# Reading a nanobody interface on Listeria Lin2345

The target is the Lin2345 protein from Listeria, and the sequence used here may represent a single domain of it.

Target sequence: MSDYYLTKKRWQAISTNDRTADGTFFYGVKTTKIFCFPSCKSRLPKKENIVIFHSKEEATSHGFRPCKRCKSGGKSLPDTEWVGNIKAYIEENFAKPLTLQIIADDCHGSPYHLHRTFKRITDITPITYLDNIRIDYAKNQLQNTTLSIELIGKMSGFPNSSHFSTTFKRHTALSPNQFRKEQK

The binder is a nanobody (VHH) of 122 residues.

Starting design: QVQLVESGGGLVQAGGSLRLSCAASGLLPDAYTNGWFRQAPGKEREFVAAIIGGGFTVYADSVKGRFTISRDNSKNTQYLQMNSLKPEDTAVYYCAALGRRGAISVSEVKYWGQGTQVTVSS

This is the structural model for those sequences.
């Protein structure tokens, strides 16, 4: 079994977009679950977020998805599959300070194209989807832990308590505190 | 297939420090929420600290400001730095892996380590 570690030589190939390394290995980005050719022109990930695969089959067996930009899967990615990857990205990173620009960069598309495609297929915006994921997470913590309301808001990815409370009430018709009391 | 192995426990005087380690195997880095729980004699297992999505750290009120959780993804290892230890910190400390979006509670833990004893003498 080949190791999954980022060596100095593999890092050099990735960081310099070395096309001569294409076909010798693939790299996966752990935070996005996308795998790419070394030559991919997408934003260079942090070293700690890279895993190495020796084939596209190995990458897919570990739950990584092909890159739309470099076509690491060997063909153009259908829009519905790309939207599935965007959903997965949002679900895996919801607690981070995400913007449409950040989502687009990490999912290897432009903000306009990503927003339009996502909305066409799902009938909601990527940011609305993010809010849905965050609120579902917060509901689970409110019901199943004694953690403070303030901490749960931060854990859910909201920038401050006011934003959390407003968004939570909009989605559930209850404040976070009211939700916790009535669900218990 | 998944294994979590704790180390670093032991006996320490009150006010002292210990660093616990948890080496994981059978997991890709960041596939799970990683955390620590502890169980004192005669008490229920309780939450201590976790690293959740985005690297955000969460602490129980009883340890906040004294304990620090961290992770080295290149080694697939998490650490719990325990400072200003008190006799009430005496417990078996368990490394835990939870679902990425699971509640931070004992019932949501998918994998447990075997535990490491921490004893704080006065």
């Amino acid at each position: 079994m080949s190791d999954y570690y980022l060596t100095k030589k593999r890092w050099q190939a990735i960081s310099t977009n070395d096309r001569t390394a294409d076909g010798t290995f693939f790299y996966g980005v752990k935070t996005t679950k996308i795998f790419c050719f070394p030559s991919c022109k997408s934003r260079l990930p942090k070293k700690e977020n890279i895993v190495i695969f020796h084939s596209k089959e190995e990458a897919t067996s570990h739950g990584f998805r092909p890159c739309k930009r470099c076509k690491s899967g060997g063909k153009s990615l259908p829009d519905t599959e790309w939207v599935g990857n965007i959903k997965a990205y949002i679900e895996e990173n919801f607690a981070k300070p995400l913007t449409l620009q950040i989502i687009a960069d990490d999912c290897h598309g432009s903000p306009y194209h990503l927003h339009r495609t996502f909305k066409r297929i799902t009938d909601i915006t990527p940011i609305t989807y993010l809010d849905n994921i965050r609120i579902d997470y917060a509901k689970n913590q409110l019901q199943n832990t004694t953690l403070s309301i303030e901490l749960i808001g931060k854990m859910s990815g909201f920038p401050n308590s006011s934003h959390f409370s407003t968004t939570f009430k909009r989605h559930t018709a209850l404040s976070p505190n009211q939700f916790r009391k009535e669900q218990k | 297939q998944v294994q979590l192995v704790e180390s670093g426990g032991g006996l320490v005087q009150a006010g002292g420090s210990l660093r616990l380690s948890c080496a994981a195997s059978g997991l890709l880095p960041d596939a799970y929420t990683n955390g620590w729980f502890r169980q004192a004699p005669g008490k229920e297992r309780e939450f201590v600290a976790a690293i959740i999505g985005g690297g955000f750290t969460v602490y129980a009120d009883s340890v906040k400001g004294r304990f620090t959780i961290s992770r080295d993804n290149s080694k697939n290892t998490q650490y719990l730095q325990m400072n200003s230890l008190k006799p009430e910190d005496t417990a078996v400390y368990y490394c835990a892996a939870l679902g990425r979006r699971g509640a931070i509670s004992v019932s949501e833990v998918k994998y447990w380590g075997q535990g490491t004893q921490v004893t704080v003498s006065s």

Numbering runs sequentially along each chain and follows no antibody scheme. The site on the target is largely helical, including Tyr137, Asn140, Gln141, Asn144, Leu151, Lys154 and Met155, with loop residues such as Phe94 and Leu147. The nanobody meets it mainly through its CDR2 and CDR3 loops.

All structures and binding effects described here are computed, and none has been checked by experiment. Each step is compared with the working design, the best one up to that point.

## CDR3 beside the target's Gln141 and Glu92

Step 1. What does I104L, an exchange of isomers in CDR3, do to binding?

Result: Predicted binding is improved, and the mutation enters the working design. Like isoleucine, Leu104 hydrogen-bonds through its backbone to the target's Gln141 and rests against Met155. The new contact is next door, where the binder's Ala103 now lies against Gln141. Moving the side chain's branch away from the backbone may let the loop settle more closely.

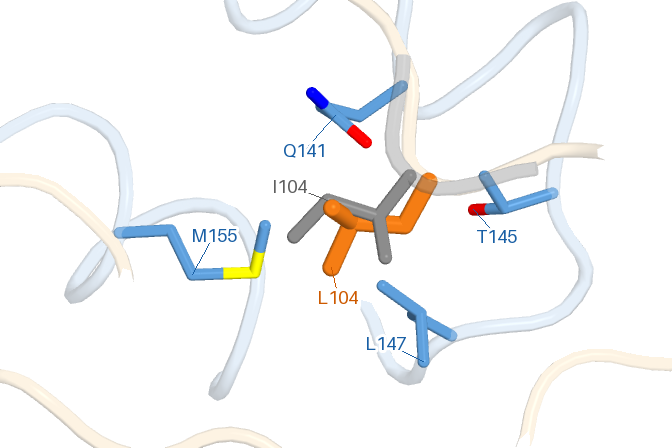
I104L near the target's Gln141 and Met155, with the old side chain in gray, the new one in orange and target residues in blue. Only one of the repeated predictions is pictured each time, with dashes for its possible hydrogen bonds; the text follows the consensus of the predictions, so the two can differ.

Step 2. How does the same position respond to L104V?

Result: The variant is predicted to bind much more weakly, so Leu104 stays. Leucine touches the target's Gln141 and Met155, but the valine variant cannot be placed reliably, leaving its contacts unknown. Valine branches close to the backbone, as isoleucine does, and may also be too short to reach Met155.

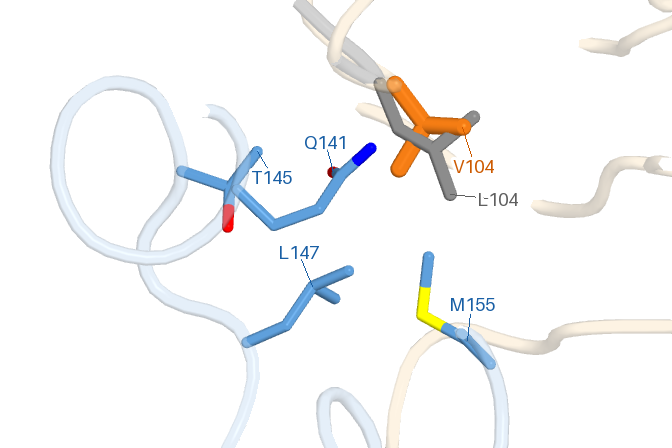
L104V with the target's Gln141, Leu147 and Met155.

Step 3. What follows when R100P puts proline into CDR3?

Result: Predicted binding is essentially unchanged, and Arg100 is kept. The arginine lies against the target's Glu92, forming a salt bridge with it and a hydrogen bond to its backbone. Proline makes no consistent contact with the target. The charge pair may be worth little overall, perhaps because water competes for both partners.

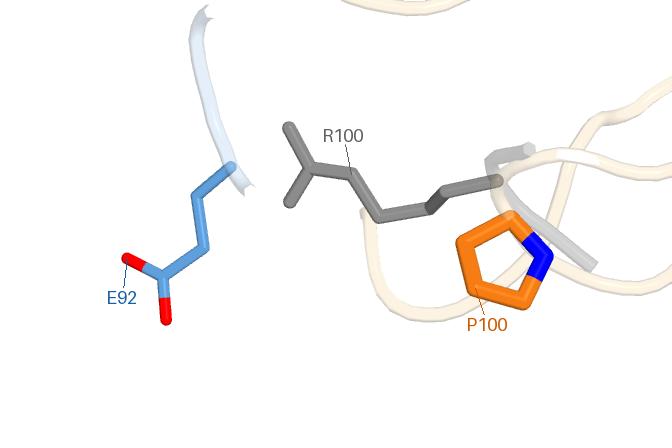
R100P beside the target's Glu92.

## CDR2 and CDR3 across the helical surface

Step 4. What is the effect of F56D, which trades a CDR2 ring for an acid?

Result: This is expected to hurt badly, and it is not carried forward. Phe56 covers the target's Leu151, Lys154 and Met155, whereas aspartate only grazes Lys154. A possible attraction to the lysine apparently cannot repay the loss of nonpolar contact.

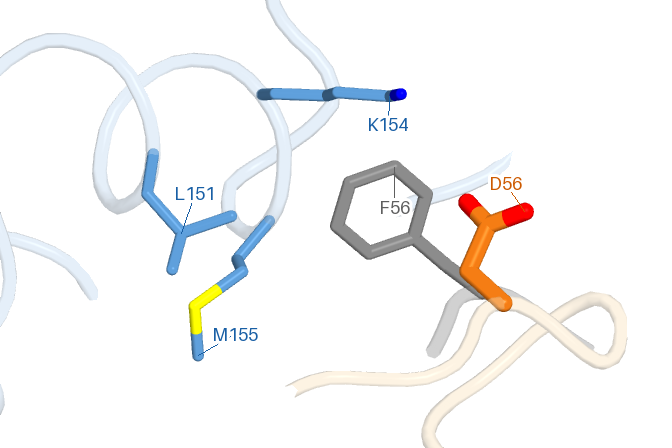
F56D with the target's Leu151, Lys154 and Met155.

Step 5. How does lengthening a CDR3 side chain with A103M affect the design?

Result: Predicted binding is sharply reduced, so Ala103 remains. Alanine nestles among the target's Asn140, Gln141 and Asn144. No trustworthy complex emerges with methionine, which may be too large to fit between loop and helix.

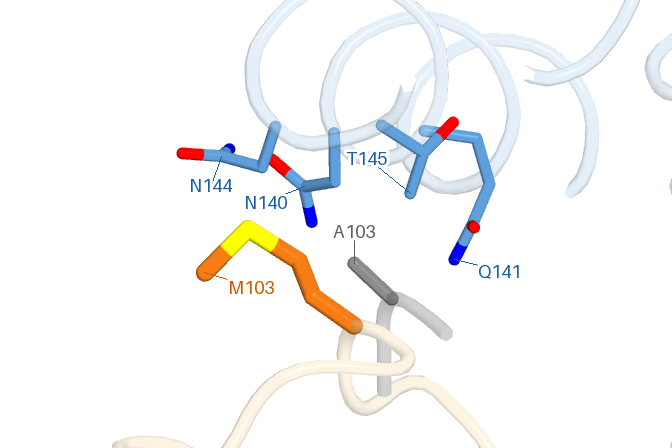
A103M among the target's Asn140, Gln141 and Asn144.

Step 6. What happens when R100K exchanges one positive side chain for another?

Result: The variant is predicted to bind about as tightly as the working design, which retains Arg100. In place of arginine's salt bridge and hydrogen bond to the target's Glu92, lysine merely brushes Glu92 and Tyr137. Together with the proline result, this suggests that the interface depends little on position 100.

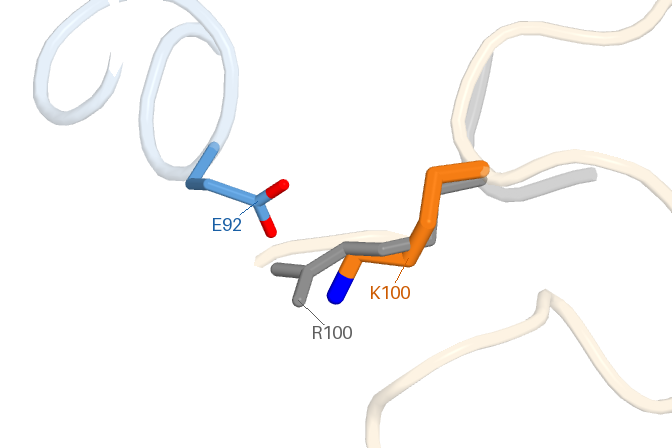
R100K next to the target's Glu92.

Step 7. How does G54S/G102P/L104F, spanning both loops, fare?

Result: The combination is predicted to bind far more weakly, and none of it is kept. Beforehand, Gly54 in CDR2 skims the target's Lys96, Gly102 and Leu104 make backbone hydrogen bonds to Gln141, and Leu104 touches Met155. Afterward, the nanobody's placement is uncertain. Proline restricts the backbone and lacks an amide hydrogen, and phenylalanine adds bulk. Either could disturb CDR3, but no single mutation can be blamed.

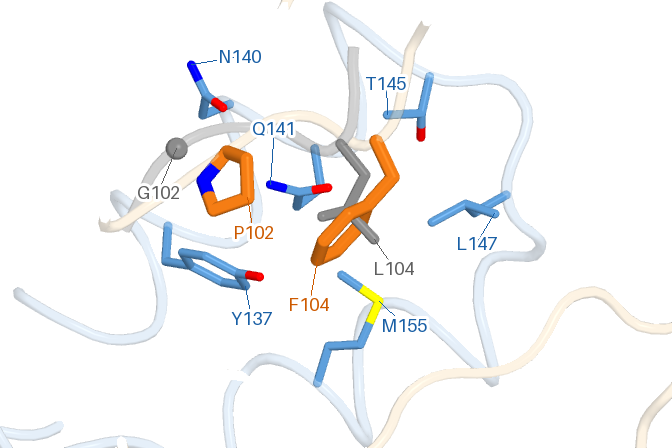
L104F and G102P with the target's Tyr137, Asn140, Gln141 and Met155.

Step 8. What does the extra methyl group of S105T do in CDR3?

Result: It is expected neither to help nor to hurt appreciably, and Ser105 stays. Both residues make only glancing contact with the target's Asn144, so the methyl group seems to find little to engage.

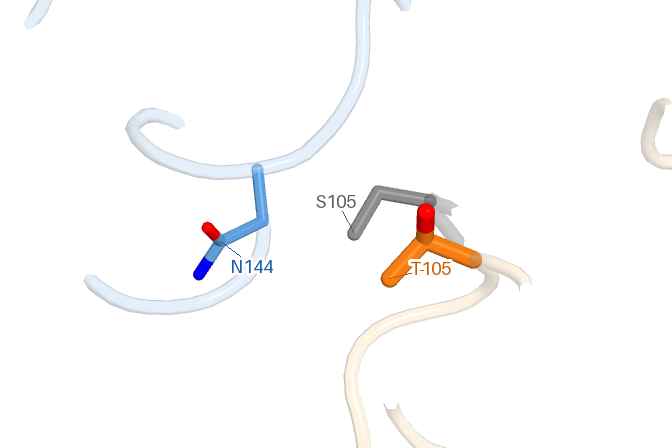
S105T beside the target's Asn144.

## CDR2 around the target's Met155

Step 9. What comes of introducing a positive charge with V58R?

Result: Predicted binding is greatly reduced, and Val58 is retained. Valine sits against the target's Leu147, Leu151 and Met155, while the arginine variant has no dependable bound arrangement. A long, charged side chain is probably a poor match for this hydrophobic patch.

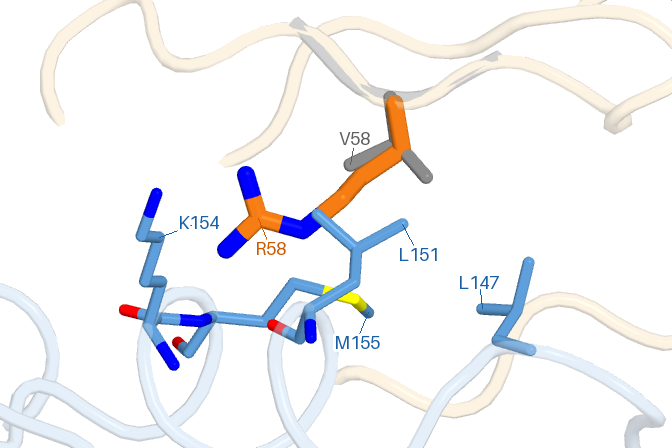
V58R laid onto the earlier design's pose, with the target's Leu147, Leu151, Lys154 and Met155.

Step 10. How does the aromatic ring added by I52F affect binding?

Result: The nanobody is predicted to bind much more weakly, so the mutation is dropped. Ile52 leans on the target's Met155, and with phenylalanine the complex is too uncertain to read. Since both residues are hydrophobic, size or shape is the likelier problem.

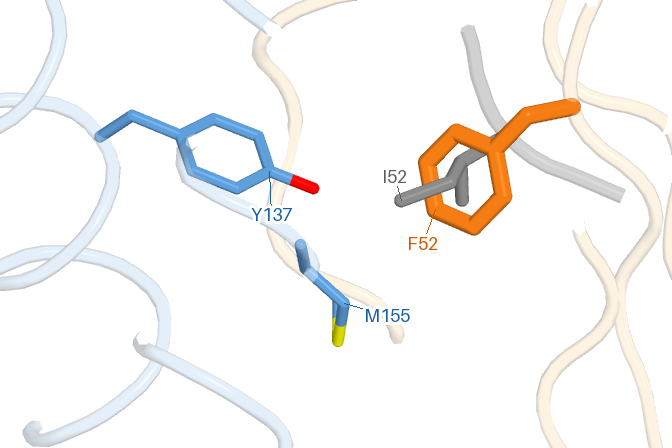
I52F near the target's Tyr137 and Met155.

## CDR3 near the target's Asn140

Step 11. What happens when G102Y gives a glycine position a ring?

Result: Predicted binding is reduced, and the working design keeps Gly102. Tyrosine preserves the backbone hydrogen bond to the target's Gln141, but the binder's Val58 loses touch with the target's Leu151. Accommodating the ring may shift the nanobody enough to loosen CDR2.

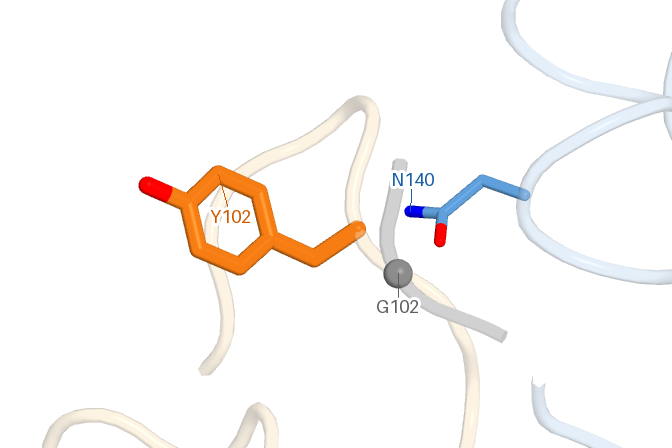
G102Y beside the target's Asn140.

Step 12. What is the effect of E108Q, which turns an acid into an amide?

Result: The variant is predicted to bind more tightly and becomes the working design. Glu108 scarcely reaches the target's Asn140, whereas Gln108 hydrogen-bonds to it. The binder's Arg101 also gains a backbone hydrogen bond to Asn140. A neutral amide can both donate and accept hydrogen bonds and is easier to draw out of water than a carboxylate, which may explain the gain.

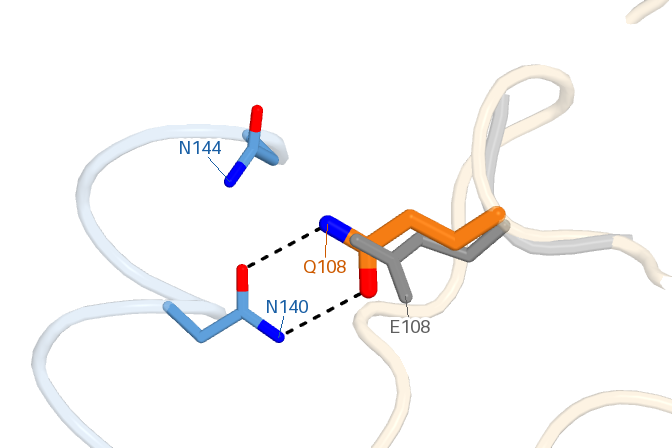
E108Q with the target's Asn140 and Asn144.

## Where both loops meet the hydrophobic patch

Step 13. How does the design respond to I52V/F56M/G102A?

Result: Together these mutations are expected to help, and all three join the working design. Val52 keeps isoleucine's contact with the target's Met155. Met56 touches Lys154 and Met155 but gives up phenylalanine's contact with Leu151, and Ala102 retains the backbone hydrogen bond to Gln141. These contacts do not explain the gain, and the credit cannot be assigned to any one mutation.

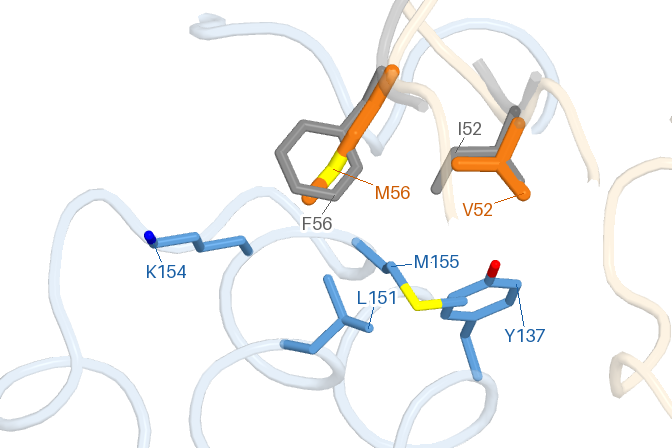
F56M and I52V with the target's Tyr137, Leu151, Lys154 and Met155.

Step 14. What does the unbranched side chain of L104M do in CDR3?

Result: This variant is predicted to bind more weakly, so Leu104 remains. The backbone hydrogen bond to the target's Gln141 survives, but the side chain exchanges its contact with Met155 for one with Leu147. From this position, Met155 appears to be the more valuable partner.

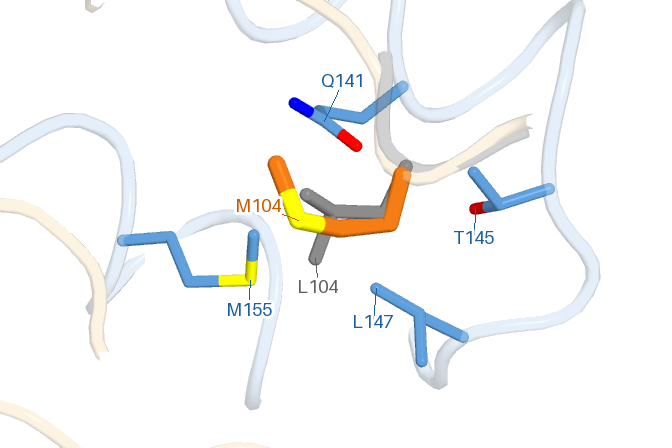
L104M with the target's Gln141, Leu147 and Met155.

Step 15. What follows when V58L adds a carbon in CDR2?

Result: Predicted binding is reduced, and Val58 stays. Leucine still meets the target's Leu151 and Met155 but loses valine's contact with Leu147. The compact fork of valine seems to fit this patch better.

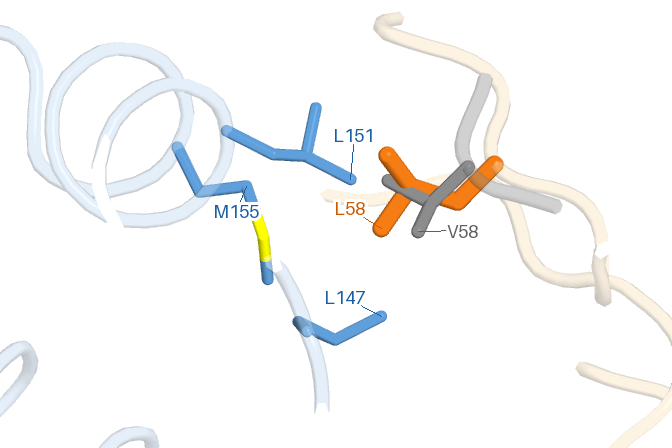
V58L with the target's Leu147, Leu151 and Met155.

## The whole interface

The best design overall comes from step 13 and carries I52V/F56M/G102A/I104L/E108Q. It is predicted to bind far more tightly than the starting design, and its interface is modeled with confidence.

Final design: QVQLVESGGGLVQAGGSLRLSCAASGLLPDAYTNGWFRQAPGKEREFVAAIVGGGMTVYADSVKGRFTISRDNSKNTQYLQMNSLKPEDTAVYYCAALGRRAALSVSQVKYWGQGTQVTVSS

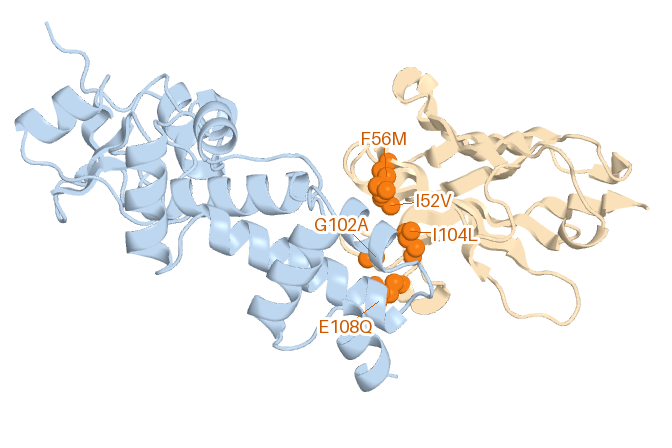
The final complex, with the target in pale blue, the binder in pale orange and side chains that differ from the start as orange spheres.

On the target's hydrophobic patch, the predictions favor nonpolar side chains of well-matched size. The binder's Val52, Met56, Val58 and Leu104 all converge on the target's Met155, with Val58 also reaching Leu147 and Leu151. Valine at 58 and leucine at 104 are the best of the residues tried there, while Val52 and Met56 are supported only as a set with Ala102.

Along the target's Asn140, Gln141 and Asn144, they favor a closely fitting CDR3, with small residues at 102 and 103, backbone hydrogen bonds from 101, 102 and 104, and a neutral amide at 108. The binder's Arg101 also rests on the target's Phe94 and Ile133, though no alternative is tested there. Positions 100 and 105 tolerate the mutations tried.

The predictions argue against charge at 56 or 58, a ring at 52 or 102, and a long side chain at 103. Even nonpolar exchanges need care at 58 and 104, where shape appears to matter alongside hydrophobicity.